Mutating a minibinder against an archaeal universal stress protein

The target was a universal stress protein from Archaea, or possibly one domain of it, and the binder was a 68-residue miniprotein. Every structure here, and every gain, loss or tie in binding, was a computational estimate rather than a measurement.

Target sequence: MGKDVIEKVLVALDGSVGSIKALYMGVKLAKSLGSELKYVYIAPMNDIYQYDLVGEAQFEETLKSFKEEGRNLRELLSERGKRALEIANTSIKESGVVAEEIVRIGNNSEEIVKAAREIGTDIIIIGVNLPNPAFKNSTAQEVVESSPCSVLVVAPTWSTFISK

Starting design: PSEEARKRAARLKRMAQQAAPVARELKIGEAVLYFGFTDPGTPQIFFIGGLSAKVHYVDTGEEEDVEV

The two are predicted to dock like this:
Amino acid sequence: MGKDVIEKVLVALDGSVGSIKALYMGVKLAKSLGSELKYVYIAPMNDIYQYDLVGEAQFEETLKSFKEEGRNLRELLSERGKRALEIANTSIKESGVVAEEIVRIGNNSEEIVKAAREIGTDIIIIGVNLPNPAFKNSTAQEVVESSPCSVLVVAPTWSTFISK
Amino acid sequence: PSEEARKRAARLKRMAQQAAPVARELKIGEAVLYFGFTDPGTPQIFFIGGLSAKVHYVDTGEEEDVEV
């Protein structure tokens, strides 16, 4: 692996405006450097429709079954999660960059770090969420503290962002 | 810091220098950009204040400002 060159970029998405800004940064960086781009959406367990109905233990069996069958976890996402990925897909298509979508369910920082380790990511790009764009006690801080690689934290401006 | 830590810091500084112009052009996070990881003995780079970055040496606690 070329540690002197950013070859593999991973963007963390949660559907917030901050995470979309992080995706824009990831796209531009990957094009500039000729890097491979991947983005991961992390859905909290309690944001999954089926989890609300069946509880954690039964849902974990469902996740295991999906992995064994090679099924896309996107099928389990709420409408919020699906809309977040749709926005990302549109941005990627408009940019002309080839990017791989990864869907994970669980704790944000833990799953982001696990994905980066599995991929061999050179840089993670993550946003700080509005309306509390403080780095302290953020998912971004947790990722920086445990990441196997460099982390680029993108803080959106305090401008007129109103969609959450 | 060890010679190996300094070499890692140099790589991280180059990554920060590649990313900073893109971040400024996009007007995202102009106040704060962070780079880093927590592997012992491995330096971290944090952007603080938009146009600057900081290398943090985890094993010694030393910090170094980086012009980007």

The starting design laid its first helix across the target. Binder R14 formed a salt bridge with target D4, M15 nestled against target I6, I123 and S150, and V22, A23, L26 and loop residue I28 gathered around target M25. In the binder's first strand, L33 met target L152 and Y34 met target F135 and V153. In the following loop, F35 made a backbone hydrogen bond with target V151, while F37 covered target S147, P148 and C149. This was the first working design, the best so far, on which mutations were made and against which they were judged.

Trial 1. With L12F, the binder was predicted to match the working design. Binder L12, in the first helix, had only grazed target S150, and phenylalanine found no lasting partner. The position seemed too peripheral for a larger hydrophobic group to help, and leucine stayed.

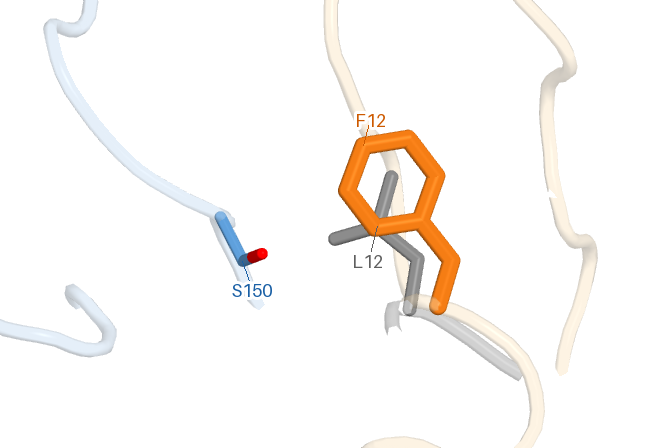
L12F near target S150, with the old side chain gray, the new one orange and target residues blue. Each close-up shows one of several predicted models, with close polar atoms joined by dashes; a bond that most other predictions lack is treated as absent in the text.

Trial 2. Checked in silico, F35L+G36F looked like a wash. In this binder loop, position 35 exchanged its backbone hydrogen bond with target V151 for contact with target L152, and F36 merely brushed target V151 and V153. The binder settled differently without a net benefit, and neither mutation was kept.

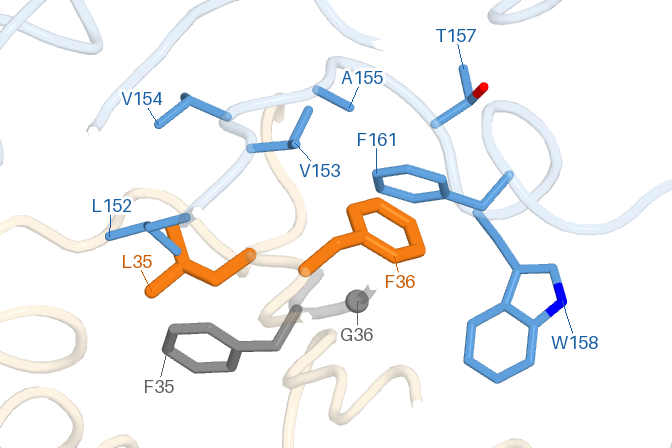
F35L+G36F near target L152, V153 and V154, with the old binder laid onto the new pose.

Trial 3. Modelling placed L12E+I28F below the working design. The variant could not be positioned reliably, so its contacts were unknown. Binder I28 had fitted against target M25 and V154, where a rigid ring may have been too bulky, although the new charge at binder position 12 could also have mattered. Both were dropped.

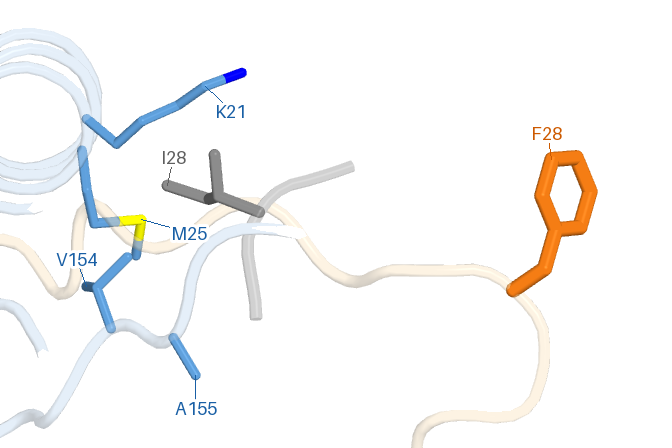
I28F near target M25 and V154, with the variant laid onto the earlier design's pose.

Trial 4. In terms of predicted binding, L26I+F35Y was inferior to the working design. Again no dependable arrangement emerged. Binder L26 had rested against target M25 and K28, and isoleucine, branched close to the backbone, suits helices less well. Tyrosine added a hydroxyl to the binder loop beside target V151. Either could have been responsible, and both were discarded.

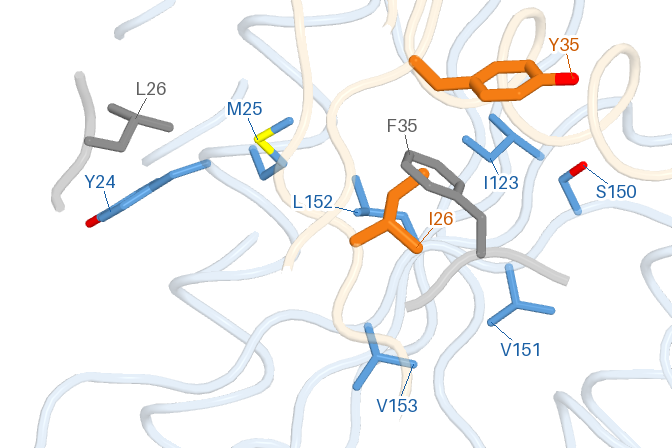
L26I+F35Y near target Y24, M25 and V151, with the variant laid onto the earlier design's pose.

Trial 5. Carrying A23L+F37A, the binder was expected to bind more readily. Its helix position 23 went from touching target M25 to reaching target L152, a natural hydrophobic partner for leucine. Binder A37 retained target C149 but gave up the ring's contacts with target S147 and P148, while binder Q18 gained a hydrogen bond to the backbone of target I6. More bulk in the helix and less in the loop may have improved the fit. The pair entered the working design together.

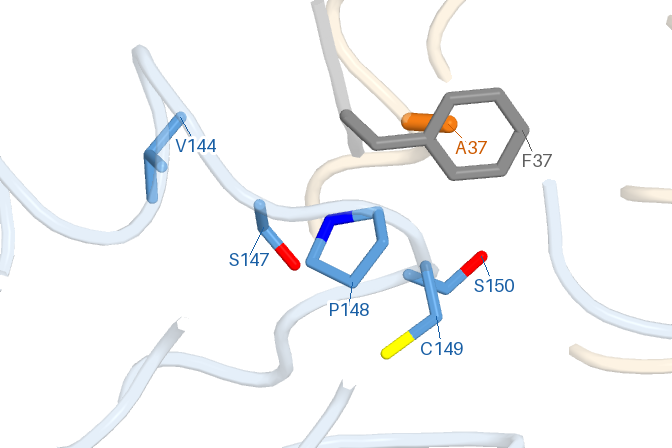
F37A beside target S147, P148 and C149.

Trial 6. With R8I+E25D, the working design was matched in predicted binding. Binder position 8 stayed clear of the target. Shortening binder E25 to aspartate removed its salt bridge with target K28, while binder F46 gained contact with target W158 and binder E30 left target T157. The bridge appeared dispensable, or its loss was offset. Neither helix mutation was retained.

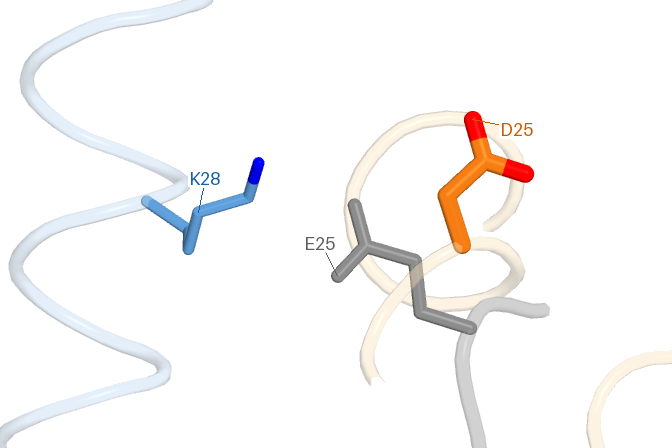
E25D beside target K28.

Trial 7. The computed result for M15F was a downgrade. Binder M15 had lain against target D4, I6 and S150, whereas the variant had no trustworthy placement. As the only mutation, it suggested that this spot accommodated a flexible methionine better than a broad, stiff ring. Methionine stayed.

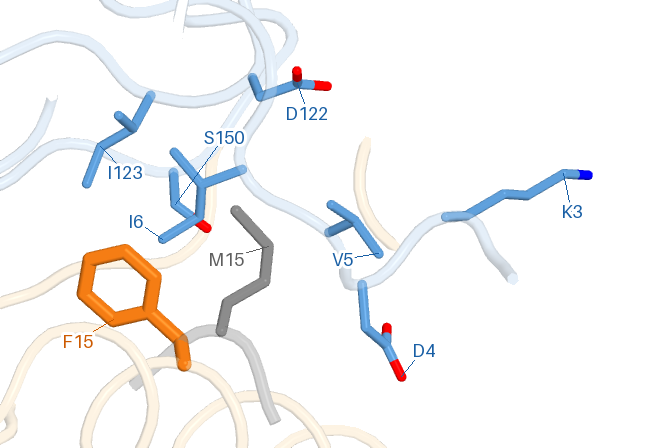
M15F among target D4, I6, I123 and S150.

Trial 8. The calculations put G29E far above the working design. Binder G29, in the loop before the first strand, had no regular partner, and glutamate only skimmed target W158. The larger changes lay elsewhere: binder L26 reached target Y24, binder A31 met target V154, and binder A37 formed a backbone hydrogen bond with target V144. Binder L23 let go of target L152, and binder E30 of target T157. Replacing a flexible glycine may have steadied the loop and reseated its neighbors. G29E joined the working design.

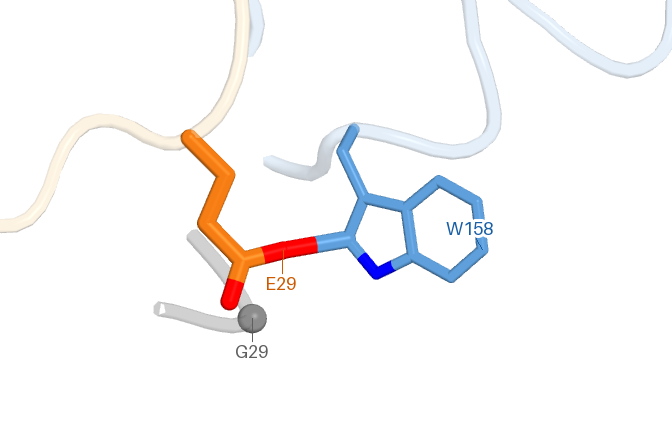
G29E near target W158, with the old binder laid onto the new pose.

Trial 9. For binding the target, G36P was predicted to be on par with the working design. Binder G36 had hovered near target V144, S147 and C149. Proline sat more firmly against target C149 and S150, but binder A37 lost its backbone bond with target V144. The effects may have cancelled, and glycine remained.

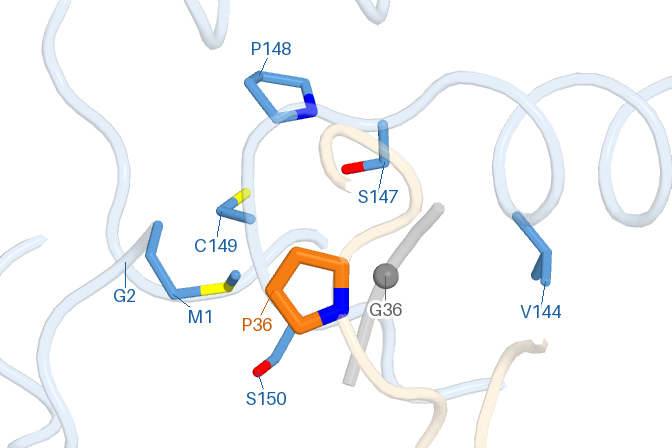
G36P near target V144, C149 and S150.

Trial 10. With L23A+F35I, the binder was expected to bind far less readily. Returning binder position 23 to alanine left only a faint touch on target M25, while loop position 35 grazed target C149 and S150 both before and after. New hydrogen bonds from binder E30 to the backbone of target W158 and S159 did not compensate. Lost hydrophobic bulk was a plausible cause, though isoleucine may also have strained the loop. Both were rejected.

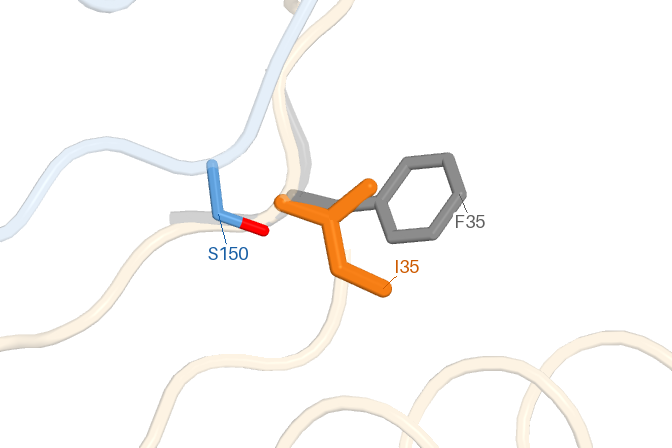
F35I beside target S150.

Trial 11. Adopting A19L+K27G would have left the working design equalled in predicted binding. Binder A19 had scarcely reached target M25 and L29, whereas leucine filled a hydrophobic patch formed by those residues and target I6, I123 and L152. In the binder loop, G27 came lightly against target T157. However, binder R14 lost its salt bridge with target D4. Fuller packing brought no net gain, and the pair was set aside.

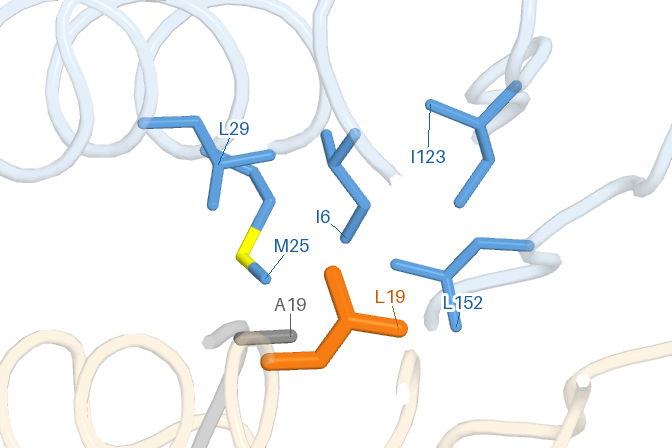
A19L among target I6, M25, L29, I123 and L152.

Trial 12. Tested in silico, E4A+G36P looked like an even trade. Binder position 4, early in the helix, was off the interface with either side chain. Binder P36 leaned on target P148, C149 and S150, again at the expense of the backbone bond between binder A37 and target V144. Neither mutation was carried forward.

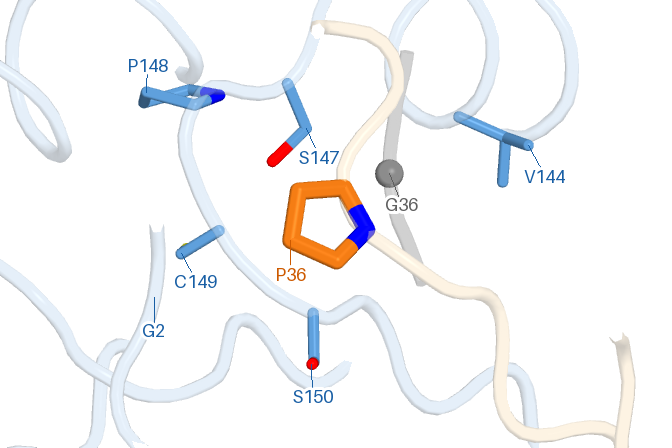
G36P beside target P148, C149 and S150.

Trial 13. Prediction placed A5V+T42E beneath the working design. Neither binder position, one in the helix and one in a loop, engaged the target before or after. Binder Q18 lost target V5, and binder A37 lost its bond with target V144, but that bond had vanished harmlessly with G36P. The contacts offered no clear explanation, and both were dropped.

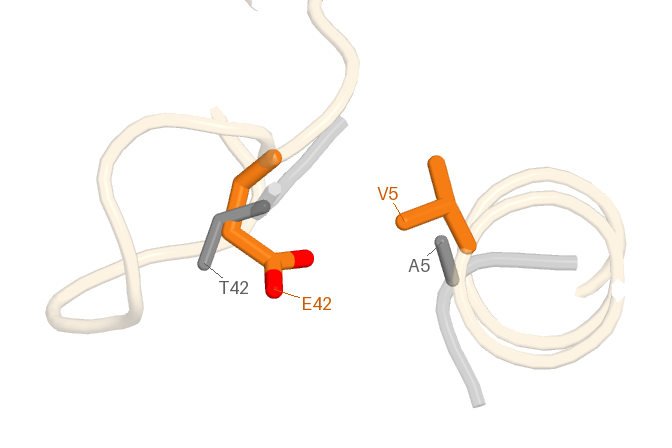
A5V+T42E, with no target residue close enough to be drawn.

Trial 14. In modelled binding, R11L+I48D was superior to the working design. Binder R11 had only glanced off target D4, while leucine made hydrophobic contact with target V5. Binder R14 and M15 also closed on that valine, as binder Q18 left it and lost a hydrogen bond to the backbone of target D4. Binder position 48, in the second strand, remained off the interface, but neighboring F47 gained target L152. Either mutation could have contributed, and both entered the working design.

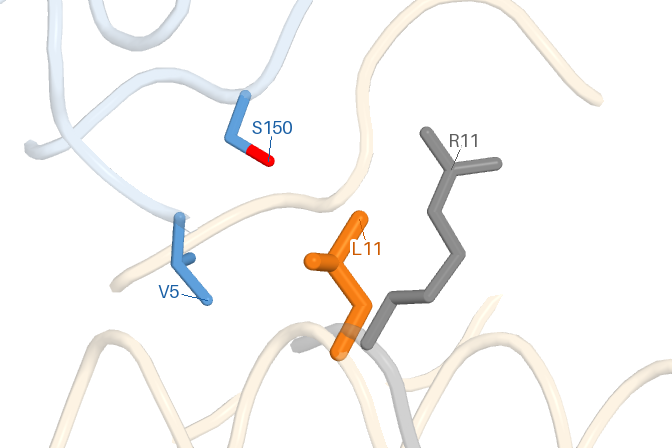
R11L near target V5 and S150.

Trial 15. Given A19S+F46Y, the binder was predicted to bind about as before. Binder S19, like alanine, only fringed the hydrophobic patch around target M25 and L29, and strand position 46 held no lasting contact. Both added hydroxyls seemed tolerated but unhelpful, and neither was kept.

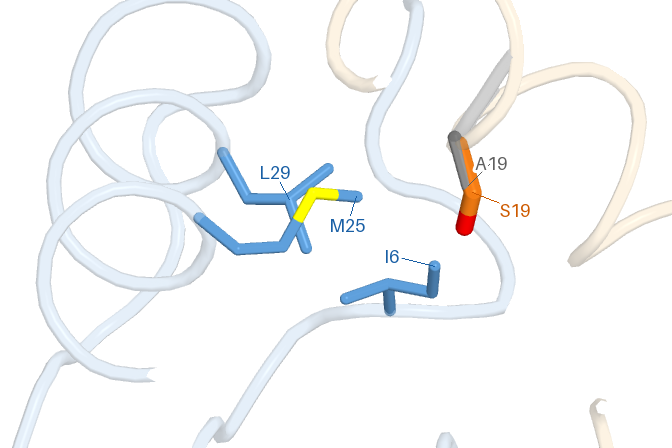
A19S near target I6, M25 and L29.

Trial 16. Against E30V+G36M, the working design remained the better predicted binder. Binder V30 preserved the strand's backbone bond with target A155 and added contact with target F161 and I162. In the binder loop, M36 lay against target P148 and C149. These added contacts did not explain the decline, and the pair was discarded.

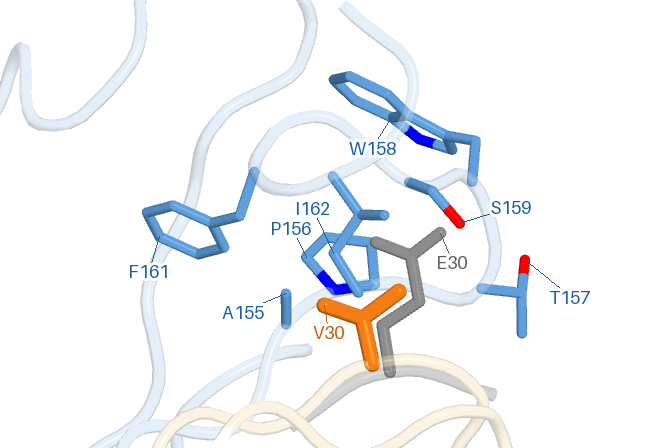
E30V near target A155, F161 and I162.

Trial 17. In the calculations, L23Q+V32T looked like a large downgrade. No credible placement was found. Binder L23 had pressed against target M25, and binder V32 had paired its backbone with target V153. Both replacements were more polar, which may have disturbed hydrophobic packing or the strand's seating. Neither was retained.

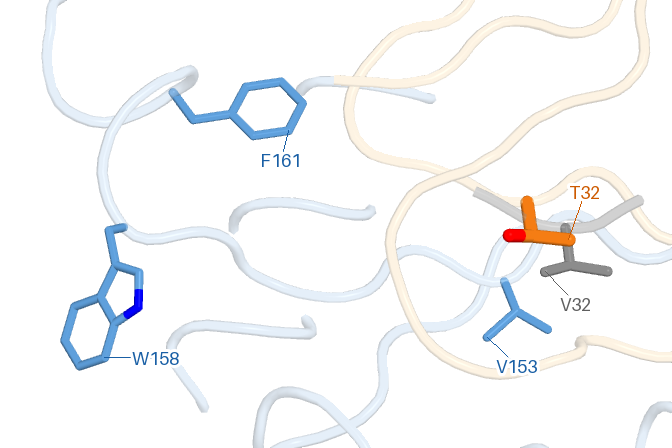
V32T near target V153, W158 and F161.

Trial 18. Modelling put Y34R+G36E far below the working design. Binder R34 kept the backbone bond with target V151 and the contact with target V144, but lost the ring's contact with target V153. Binder E36 only skirted target V144 and S147. Binder A37 also lost a backbone bond with target S147, and binder F47 left target L152. Charges probably suited this largely nonpolar surface poorly, and both were rejected.

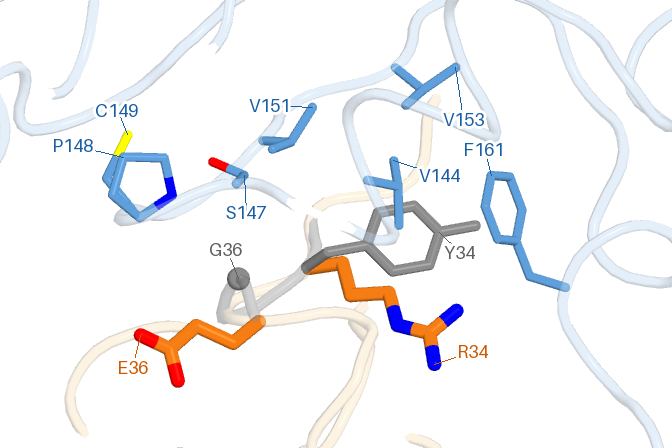
Y34R+G36E near target V144, S147, V151 and V153.

Trial 19. In predicted binding, I28G+A31K was far inferior to the working design. Glycine removed the binder loop's hold on target M25 and V154, and binder K31 exchanged alanine's contact with target V154 for a backbone bond with target A155. The binder moved, breaking the backbone bonds from its E30 and V32 to target A155 and V153. A new salt bridge between binder E30 and target K21 did not make up for the apparent disruption of strand pairing. Both were dropped.

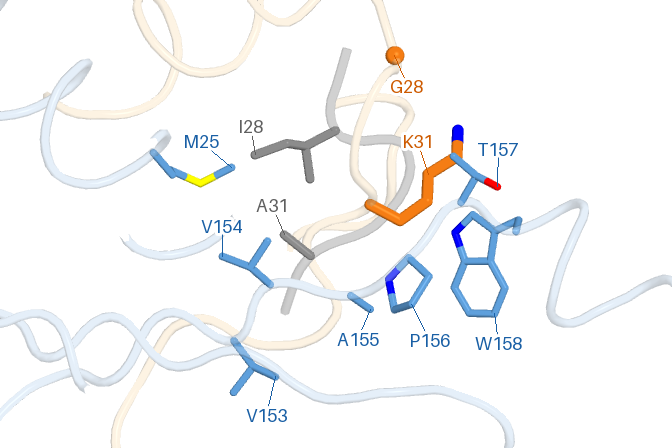
I28G+A31K near target M25, V153, V154 and A155.

The best design overall came from trial 14 and carried R11L+A23L+G29E+F37A+I48D. It was predicted to bind far better than the start, with a confidently modelled interface.

Final design: PSEEARKRAALLKRMAQQAAPVLRELKIEEAVLYFGATDPGTPQIFFDGGLSAKVHYVDTGEEEDVEV

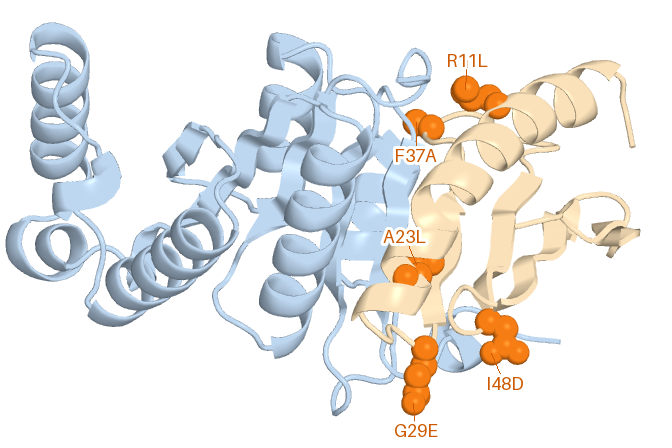
The whole final complex, with the target pale blue, the binder pale orange and side chains that differ from the start as orange spheres.

The predictions favored a binder that paired a strand with the target's strand and covered the neighboring hydrophobic surface. Binder E30, V32 and Y34 supplied backbone bonds to target A155, V153 and V151, and A37 continued the pattern with target S147. Nonpolar groups lined this pairing: small binder A31 against target V154, L33 and F47 against target L152, and aromatic Y34 against target V144 and V153. Around target M25, the favored arrangement was aliphatic, with binder V22, L23, L26 and I28. Near target V5 and I6, it was leucine at binder position 11 and flexible methionine at 15. Glutamate in place of glycine at binder position 29 gave the clearest single predicted gain, probably indirectly.

The predictions argued against phenylalanine at binder position 15. Less certainly, because the mutations came in pairs, they disfavored a small or polar residue at 23, glycine or a ring at 28, isoleucine or tyrosine at 35, and charges at 31, 34 and 36. The salt bridges to target D4 and K28 could each be lost without a net predicted cost, and extra contacts at binder positions 19, 30 and 36 brought no net gain. What the models favored was a well-seated strand flanked by hydrophobic side chains of the right size.